# Mutating an antibody Fv against an acyl carrier protein

The target, acyl carrier protein from Coprococcus catus: MTRDQVKDIVFRTFTDVIADDEIEITEDSGIMDDLDMDSIEMQEVFSDLEEEFEVEILDSMLKRMITIGDVIDVMTELQGKAD

The starting antibody Fv: VH: QVQLQESGPGLVKPSETLSLTCTVSGGSVSSRRSYWGWIRQPPGKGLEWIGSISHSGSTNYNPSLKSRVTISVDTSKNQFSLKMNSMTAADTAVYYCARIHVRDDRRREYYLRVYFAYWGQGTLVTVSS VL: QSALTQPPSVSGAPGQRVAISCTGSSANIGAGTGVHWYQQLPRTAPKLLIYGNSKRISGVPDRFSGSQSGTSASLVITGLQPEDEADYFCQSLDSSTGHVVFGTGTKVTVL

Computed backbone of the complex, before any changes:
């Protein structure tokens, strides 16, 4: 998968959980700071990403995920290794 | 982290109205993705959903209770509330408030998920003369 | 359907496997609205254990697993521990009405 293909899936997954048309989601959006997601909502997103990409997201990788752009970068790395 | 706490009277007389309040902290009752619910459990028995309310004030009630139940939101106090009219001994139960997570993704096999993510500790309401 | 059907009780010795069934209908479990499971320890509030049929909440041991097939679901506990002694409730949603449906509850006893 290309980074743009990964980006489309990641954006769709966050959009479905946030479910608010007035919230603009960009790669610079801070997951905690800008999107105000609780811990169970975060688990739901990451579980859905693991299922979509057929990979496991380790705790060390979660620590890198501050913005949506970080999520795209990590998922692109994981998808590249799984291929 | 979202936290919920029930408050209200522990004793209600038969035929009177129960009024309970749930105070939300660590989150907002008016968050657009948030839904709020009331569930009860008679002593030694199972869980019964009473009803739910969305951030916009839209309600959905258990049909067996609908004629007696009103759920409302007070955004100024960050609370939501339960009123239940015409209480009887059969209404004696522990009453819980909860935050409901709702997800609708028609591209997935389980496209509509509705579950109770966070629960209050519960408050016992006894109906007795 | 006013409730999902669960066995009233199941039991096992420490280290054994127990399974809890949850039977619904085409209007709820069979409609693909997902099955969620709650653990209720004695004298405490229910706590979300599993959502979306099989997804464990953070901190839930991997000896807990959920599955769904047709109009039914199952919670399996392997390597049963004394602290697993609790009431367990399944829950789904009627897809046409949006009404929440809880299971009848199962008491797990550790012998």
């Amino acid at each position: 998968m290309t980074r743009d293909q990964v980006k489309d899936i990641v954006f769709r997954t966050f959009t479905d959980v946030i479910a608010d048309d007035e919230i603009e989601i960009t790669e610079d959006s801070g997951i905690m700071d800008d999107l105000d997601m609780d811990s169970i909502e975060m688990q739901e997103v990451f579980s859905d990403l693991e299922e979509e990409f057929e990979v496991e997201i380790l705790d060390s990788m979660l620590k890198r995920m501050i913005t949506i752009g970080d999520v795209i970068d990590v998922m692109t790395e994981l998808q590249g290794k799984a291929d | 982290q979202v936290q919920l706490q029930e408050s209200g009277p522990g004793l209600v007389k038969p035929s009177e109205t129960l009024s309970l309040t749930c105070t939300v902290s660590g989150g907002s009752v008016s968050s657009r993705r948030s839904y709020w619910g009331w569930i009860r459990q008679p002593p030694g028995k199972g869980l019964e959903w009473i009803g739910s309310i969305s951030h916009s004030g839209s309600t959905n009630y258990n049909p067996s209770l609908k004629s007696r139940v009103t759920i409302s939101v007070d955004t100024s106090k960050n609370q939501f509330s339960l009123k239940m009219n015409s209480m009887t001994a059969a209404d004696t139960a522990v009453y819980y408030c909860a935050r409901i997570h709702v997800r609708d993704d028609r591209r997935r096999e389980y496209y509509l998920r509705v579950y109770f993510a966070y629960w209050g500790q519960g408050t016992l309401v006894t109906v007795s003369s | 359907q006013s409730a999902l059907t669960q066995p009233p009780s199941v039991s096992g010795a420490p280290g054994q496997r127990v399974a809890i069934s949850c039977t619904g209908s085409s209007a709820n479990i069979g409609a693909g609205t997902g099955v969620h499971w709650y653990q209720q320890l004695p004298r405490t509030a229910p706590k979300l254990l599993i959502y979306g049929n099989s997804k464990r909440i953070s901190g839930v041991p991997d000896r807990f697993s959920g599955s769904q097939s047709g109009t039914s679901a199952s919670l399996v506990i392997t390597g049963l521990q004394p602290e697993d002694e609790a009431d367990y409730f399944c829950q789904s949603l009627d897809s046409s009405t949006g009404h929440v449906v809880f299971g009848t509850g199962t008491k797990v006893t550790v012998l």

The site was strongly acidic. Target Asp16, Asp38, Glu41, Glu44, Asp48 and Glu51 met basic antibody side chains, mostly from CDR-H3, while target Ile40 offered a hydrophobic contact to both chains. Residues are numbered sequentially along each chain, not by an antibody scheme. All structures and binding outcomes here were computed, and none was measured.

## 1. Heavy-chain R107E

Predicted binding was reduced by heavy-chain R107E. In CDR-H3, Arg107 had formed a salt bridge with target Asp16, though it also lay against the like-charged Arg12. Glutamate found no lasting partner. Losing the bridge and adding negative charge near an acidic surface probably outweighed any relief from repulsion.

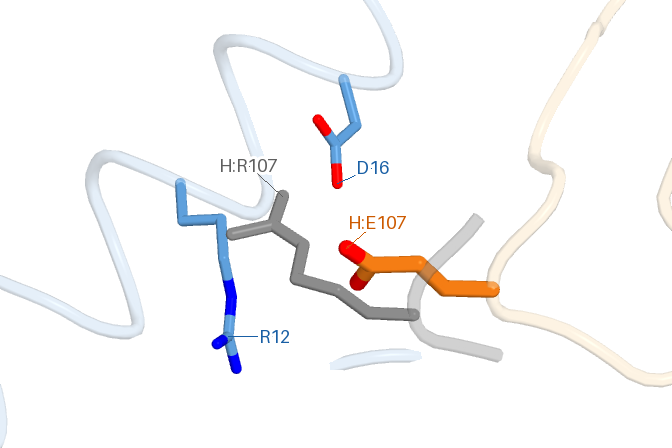
Heavy-chain R107E beside target Arg12 and Asp16, with the old side chain gray, the new one orange and target residues blue. Only one of the repeated predictions is pictured each time, with dashes for its possible hydrogen bonds; the description keeps to bonds found in a majority of the models.

## 2. Light-chain Y51M and K55R

With light-chain Y51M and K55R, the modelled interface improved. Framework Met51 rested against target Glu44, as the tyrosine had. In CDR-L2, Arg55 kept the lysine's salt bridges to target Asp48 and Glu51 and added packing against Ser47, plausibly through its broader guanidinium group. Heavy-chain Arg113 and Ala117 lost their contacts with target Asp48 and Ile40, respectively. The mutations could not be credited separately, and the pair became the baseline.

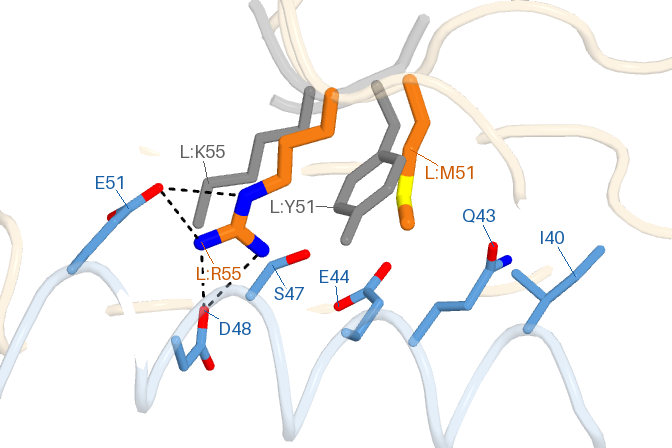
Light-chain Y51M and K55R with target Ile40, Gln43, Glu44, Ser47, Asp48 and Glu51.

## 3. Heavy-chain R108K, light-chain R55T

Combining heavy-chain R108K with light-chain R55T was predicted to be severely damaging. Both arginines had paired with target Asp48 and Glu51. Lys108, in CDR-H3, kept the charge but held no contact, and the short, neutral Thr55 only hydrogen-bonded to target Ser47. Heavy-chain Arg113 regained Asp48, apparently too little to compensate.

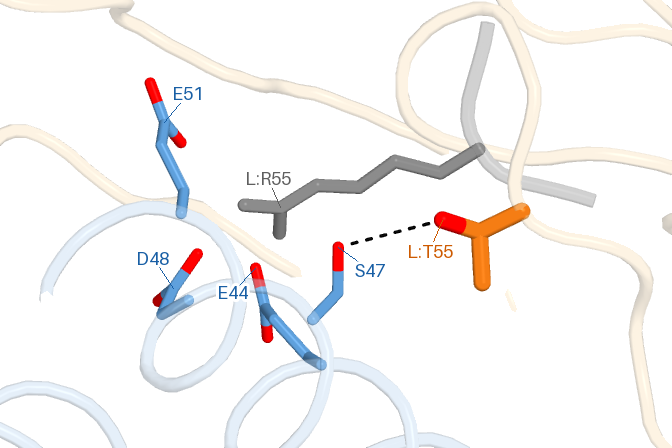
Light-chain R55T with target Glu44, Ser47, Asp48 and Glu51.

## 4. Heavy-chain R33L and R108Y

Heavy-chain R33L and R108Y sharply reduced predicted binding. In CDR-H1, Leu33 still packed against target Ile18 and Glu41 and reached Met37, but could reproduce neither the arginine's salt bridge to Glu41 nor its hydrogen bond to the Asp36 backbone. Tyr108 offered only a hydrogen bond to target Glu51 in place of the bridges to Asp48 and Glu51. Neutral contacts seemed poor substitutes for charge pairing.

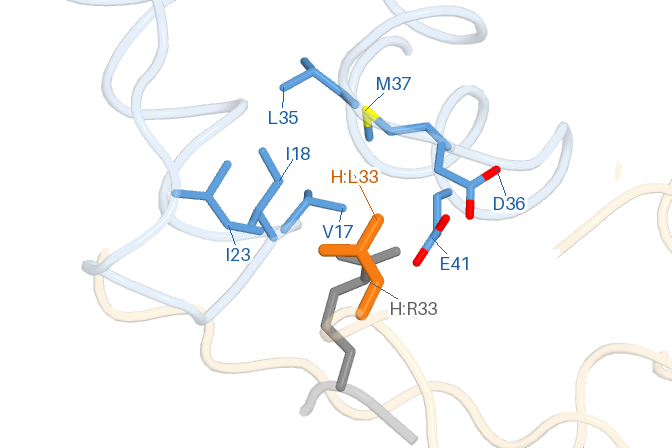
Heavy-chain R33L among target Ile18, Asp36, Met37, Glu41 and their neighbours.

## 5. Heavy-chain R103H and D105K, light-chain I57N

The modelled interface deteriorated badly with heavy-chain R103H and D105K plus light-chain I57N. No reliable complex emerged, so only the old contacts could be read. In CDR-H3, Arg103 had packed against target Val17 and bridged Glu44 and Asp48, which a shorter, mostly neutral histidine would struggle to do. Asp105 had sat unfavorably near target Asp48, and CDR-L2 Ile57 had grazed Ile40 and Gln43. Any benefit from reversing the charge at 105 was hidden.

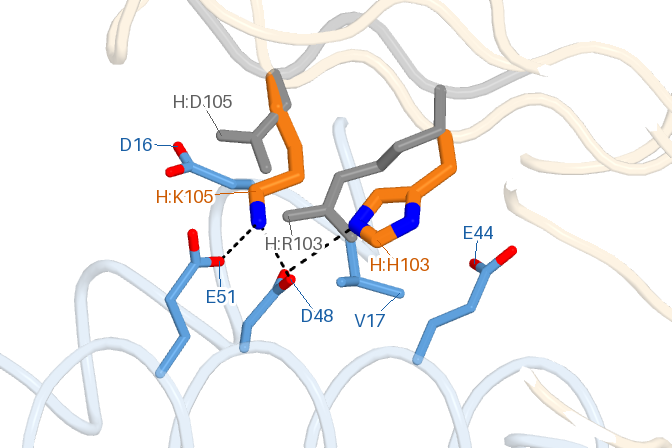
Heavy-chain R103H and D105K with target Asp16, Val17, Glu44, Asp48 and Glu51.

## 6. Heavy-chain D104R

On its own, heavy-chain D104R was predicted to be advantageous. The CDR-H3 aspartate had made no persistent contact. Arginine formed a salt bridge with target Asp21, packed against Asp16 and Ala19, and made a main-chain hydrogen bond to the Asp16 backbone. An idle negative charge had become a complementary one, the likely source of the gain. Elsewhere, light-chain Met51 reached target Ile40 and Gln43, while heavy-chain Tyr118 lost hydrogen bonds to the target backbone. This variant became the baseline.

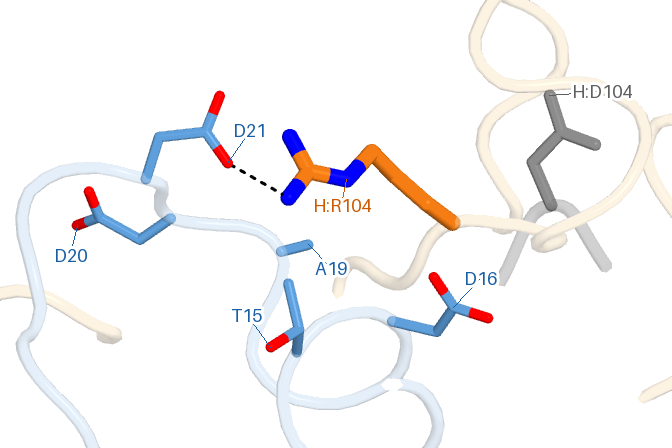
Heavy-chain D104R with target Thr15, Asp16, Ala19, Asp20 and Asp21.

## 7. Heavy-chain L112P and Y118W, light-chain S58T

Predicted binding improved with heavy-chain L112P and Y118W and light-chain S58T. In CDR-H3, neither leucine nor proline at 112 engaged the target, and Trp118 preserved the tyrosine's hydrogen bond to target Asp38 and its packing on Asp38 and Ile40. In CDR-L2, Thr58 kept a backbone hydrogen bond to target Gln43 and added a side-chain one.

Heavy-chain Ala117 and light-chain Ile57 also settled against target Ile40, and light-chain Arg55 bonded to the Glu44 backbone. This suggested a snugger fit, though no single mutation could be credited. All three were carried forward.

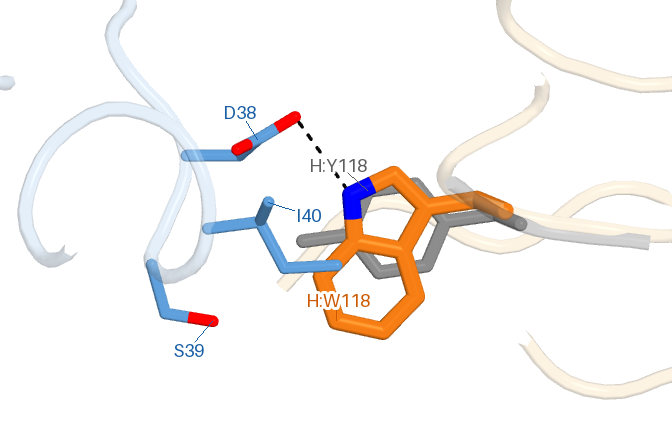
Heavy-chain Y118W with target Asp38, Ser39 and Ile40.

## 8. Heavy-chain I100L, E109D and R113W

Heavy-chain I100L, E109D and R113W together reduced predicted binding. None of these CDR-H3 positions held a target contact before or after. However, light-chain Arg55 lost its bond to the target Glu44 backbone and light-chain Ile57 left Ile40, suggesting an indirect effect.

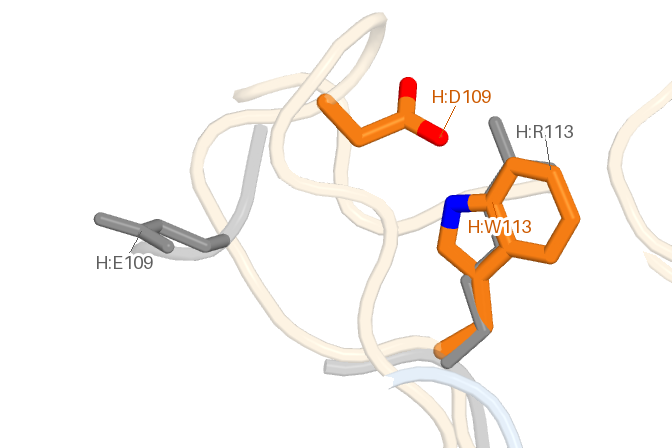
Heavy-chain R113W and E109D, with no target residue near enough to draw.

## 9. Heavy-chain R103A and Y115N, light-chain R55T

Heavy-chain R103A and Y115N with light-chain R55T were predicted to be highly damaging, and the complex could not be placed reliably. All three original residues had converged on target Glu44: the arginines through salt bridges, and CDR-H3 Tyr115 through a hydrogen bond while also covering Ile40. Small neutral replacements presumably left this part of the helix unsupported.

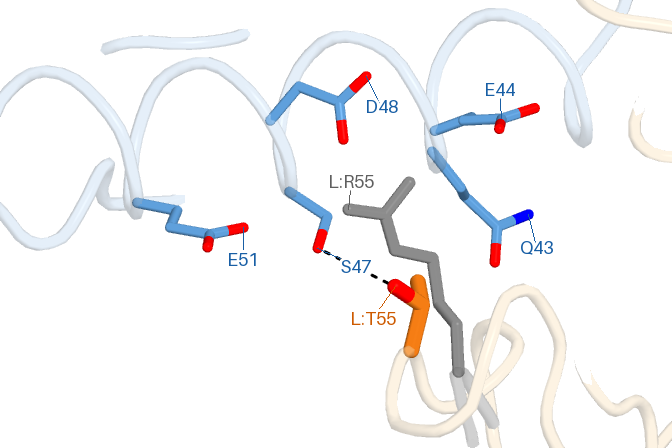
Light-chain R55T with target Gln43, Glu44, Ser47, Asp48 and Glu51.

## 10. Heavy-chain R113W and F116L

The modelled interface deteriorated with heavy-chain R113W and F116L. Trp113 merely brushed target Glu44, and position 116, also in CDR-H3, stayed out of contact. The light-chain Arg55 bond to the Glu44 backbone and the Ile57 packing on Ile40 were again lost.

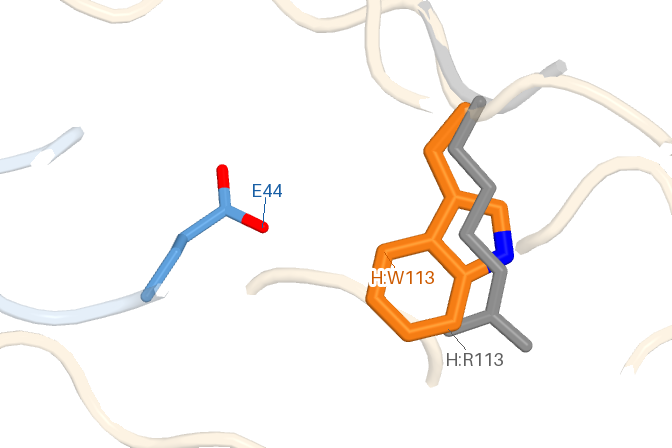
Heavy-chain R113W near target Glu44.

## 11. Heavy-chain R113W, light-chain T33I

Pairing heavy-chain R113W with light-chain T33I reduced predicted binding. Neither threonine nor isoleucine at this CDR-L1 position engaged the target, and Trp113 only skimmed target Glu44. The same light-chain contacts disappeared, along with heavy-chain Ala117's packing against target Ile40.

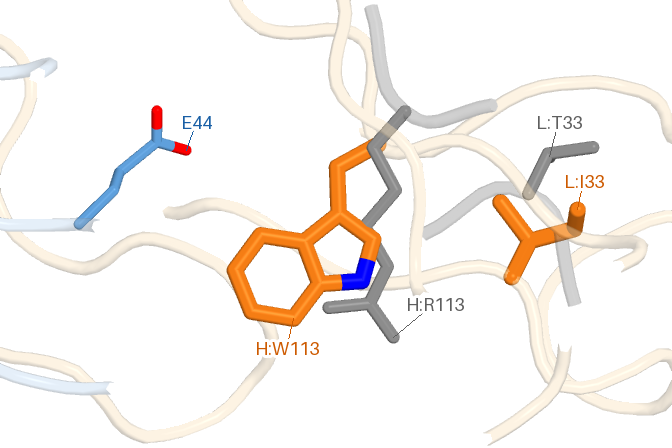
Heavy-chain R113W and light-chain T33I, with target Glu44.

## 12. Heavy-chain R104F and W118Y, light-chain R55K

Predicted binding fell steeply with heavy-chain R104F and W118Y and light-chain R55K. Phe104 lost the arginine's hold on target Asp16, Ala19 and Asp21. Lys55 retained only the bridge to target Glu51, giving up Glu44, Ser47 and Asp48. Tyr118 kept the tryptophan's contacts and added hydrogen bonds to target Ser39 and the Ile40 backbone, so the lost arginines were the likelier causes.

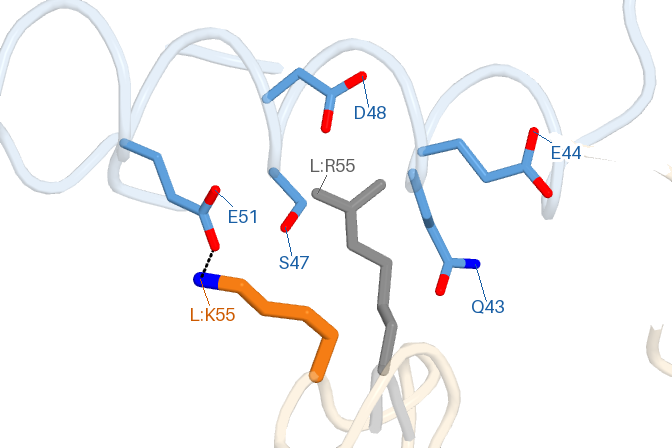
Light-chain R55K with target Gln43, Glu44, Ser47, Asp48 and Glu51.

## 13. Heavy-chain E109D and F116L

Heavy-chain E109D and F116L were predicted to be tolerated, with essentially no change. Both preserved the side chain's general character at positions without lasting target contacts. The baseline was kept.

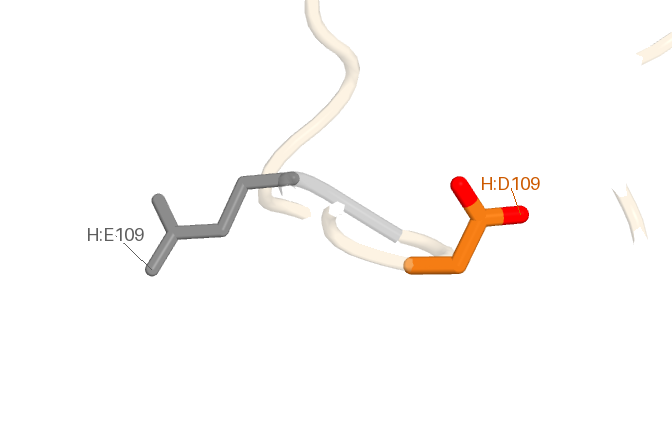
Heavy-chain E109D, with the old binder superposed on the new pose and no target residue near enough to draw.

## 14. Heavy-chain R33K and Y115N, light-chain M51Y

Heavy-chain R33K and Y115N, combined with light-chain M51Y, greatly reduced predicted binding and left no dependable pose. Arg33 had bridged target Glu41, bonded to the Leu35 and Asp36 backbones, and packed against Ile18, Ile23 and Met37, a network lysine would probably not reproduce. Tyr115 and Met51 had both covered target Ile40 and Glu44. The blame could not be apportioned.

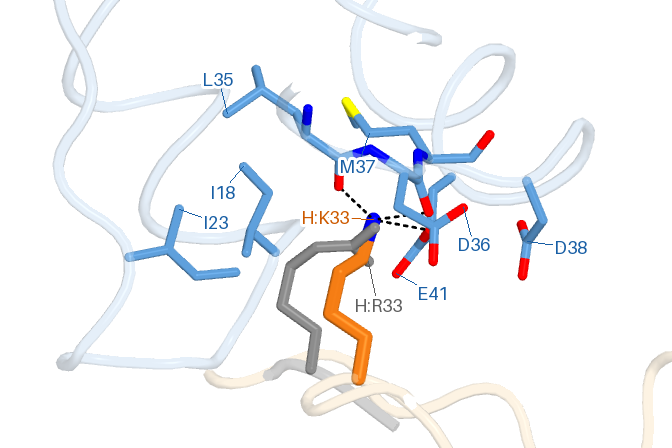
Heavy-chain R33K among target Ile18, Ile23, Leu35, Asp36, Met37, Asp38 and Glu41.

## 15. Heavy-chain I100L and R113W

Heavy-chain I100L with R113W was predicted to be damaging. Leu100 made no contact, Trp113 hardly reached target Glu44, and the same light-chain Arg55 and Ile57 contacts vanished. Every variant containing R113W shared these losses, making it the likely cause, although it was never tried alone. Added bulk or lost positive charge might have shifted the fit.

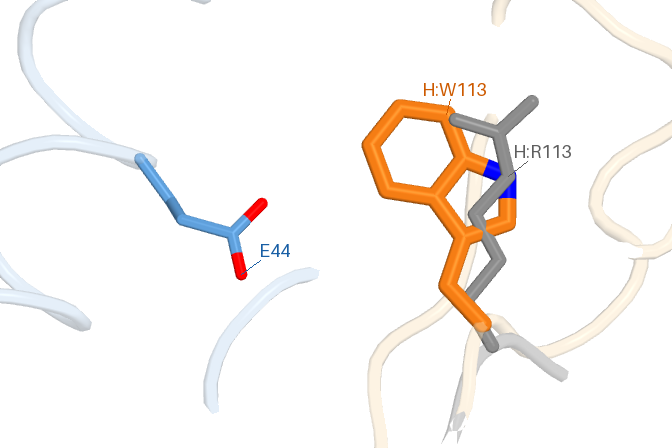
Heavy-chain R113W alongside target Glu44.

## What this target wants from a binder

The best design was variant 7: VH: QVQLQESGPGLVKPSETLSLTCTVSGGSVSSRRSYWGWIRQPPGKGLEWIGSISHSGSTNYNPSLKSRVTISVDTSKNQFSLKMNSMTAADTAVYYCARIHVRRDRRREYYPRVYFAWWGQGTLVTVSS VL: QSALTQPPSVSGAPGQRVAISCTGSSANIGAGTGVHWYQQLPRTAPKLLIMGNSRRITGVPDRFSGSQSGTSASLVITGLQPEDEADYFCQSLDSSTGHVVFGTGTKVTVL

It carried heavy-chain D104R, L112P and Y118W and light-chain Y51M, K55R and S58T. Its interface was confidently modelled, and its predicted binding was far better than the starting design's.

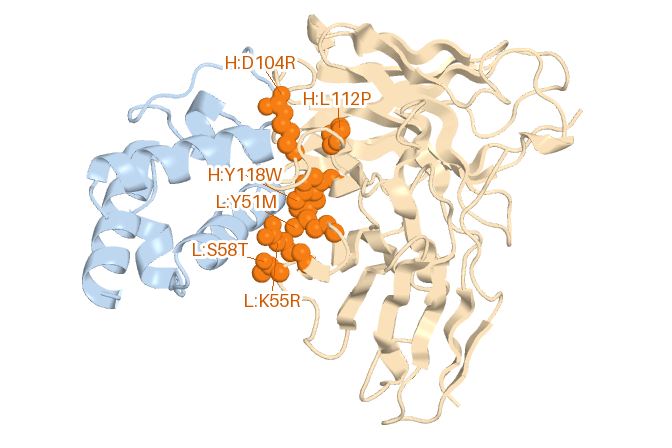
The final complex, with the target pale blue, the binder pale orange and side chains differing from the start as orange spheres.

The predictions favored arginines facing the target's carboxylates: heavy-chain Arg33 at Glu41, Arg103 at Glu44 and Asp48, Arg104 at Asp21, and light-chain Arg55 across Glu44, Asp48 and Glu51. Heavy-chain Arg99 and Arg106, never varied, paired with target Asp38 and Asp16.

Around target Ile40, they favored aromatic or nonpolar side chains: heavy-chain Tyr115, Ala117 and Trp118, and light-chain Met51 and Ile57. Light-chain Thr58 supplied a small polar partner for target Gln43.

They disfavored glutamate at heavy-chain 107, tryptophan at heavy-chain 113, and combinations that replaced contacting arginines, even with lysine. Conservative changes at heavy-chain 109 and 116 were tolerated, but a lack of direct contact did not make every position safe to mutate.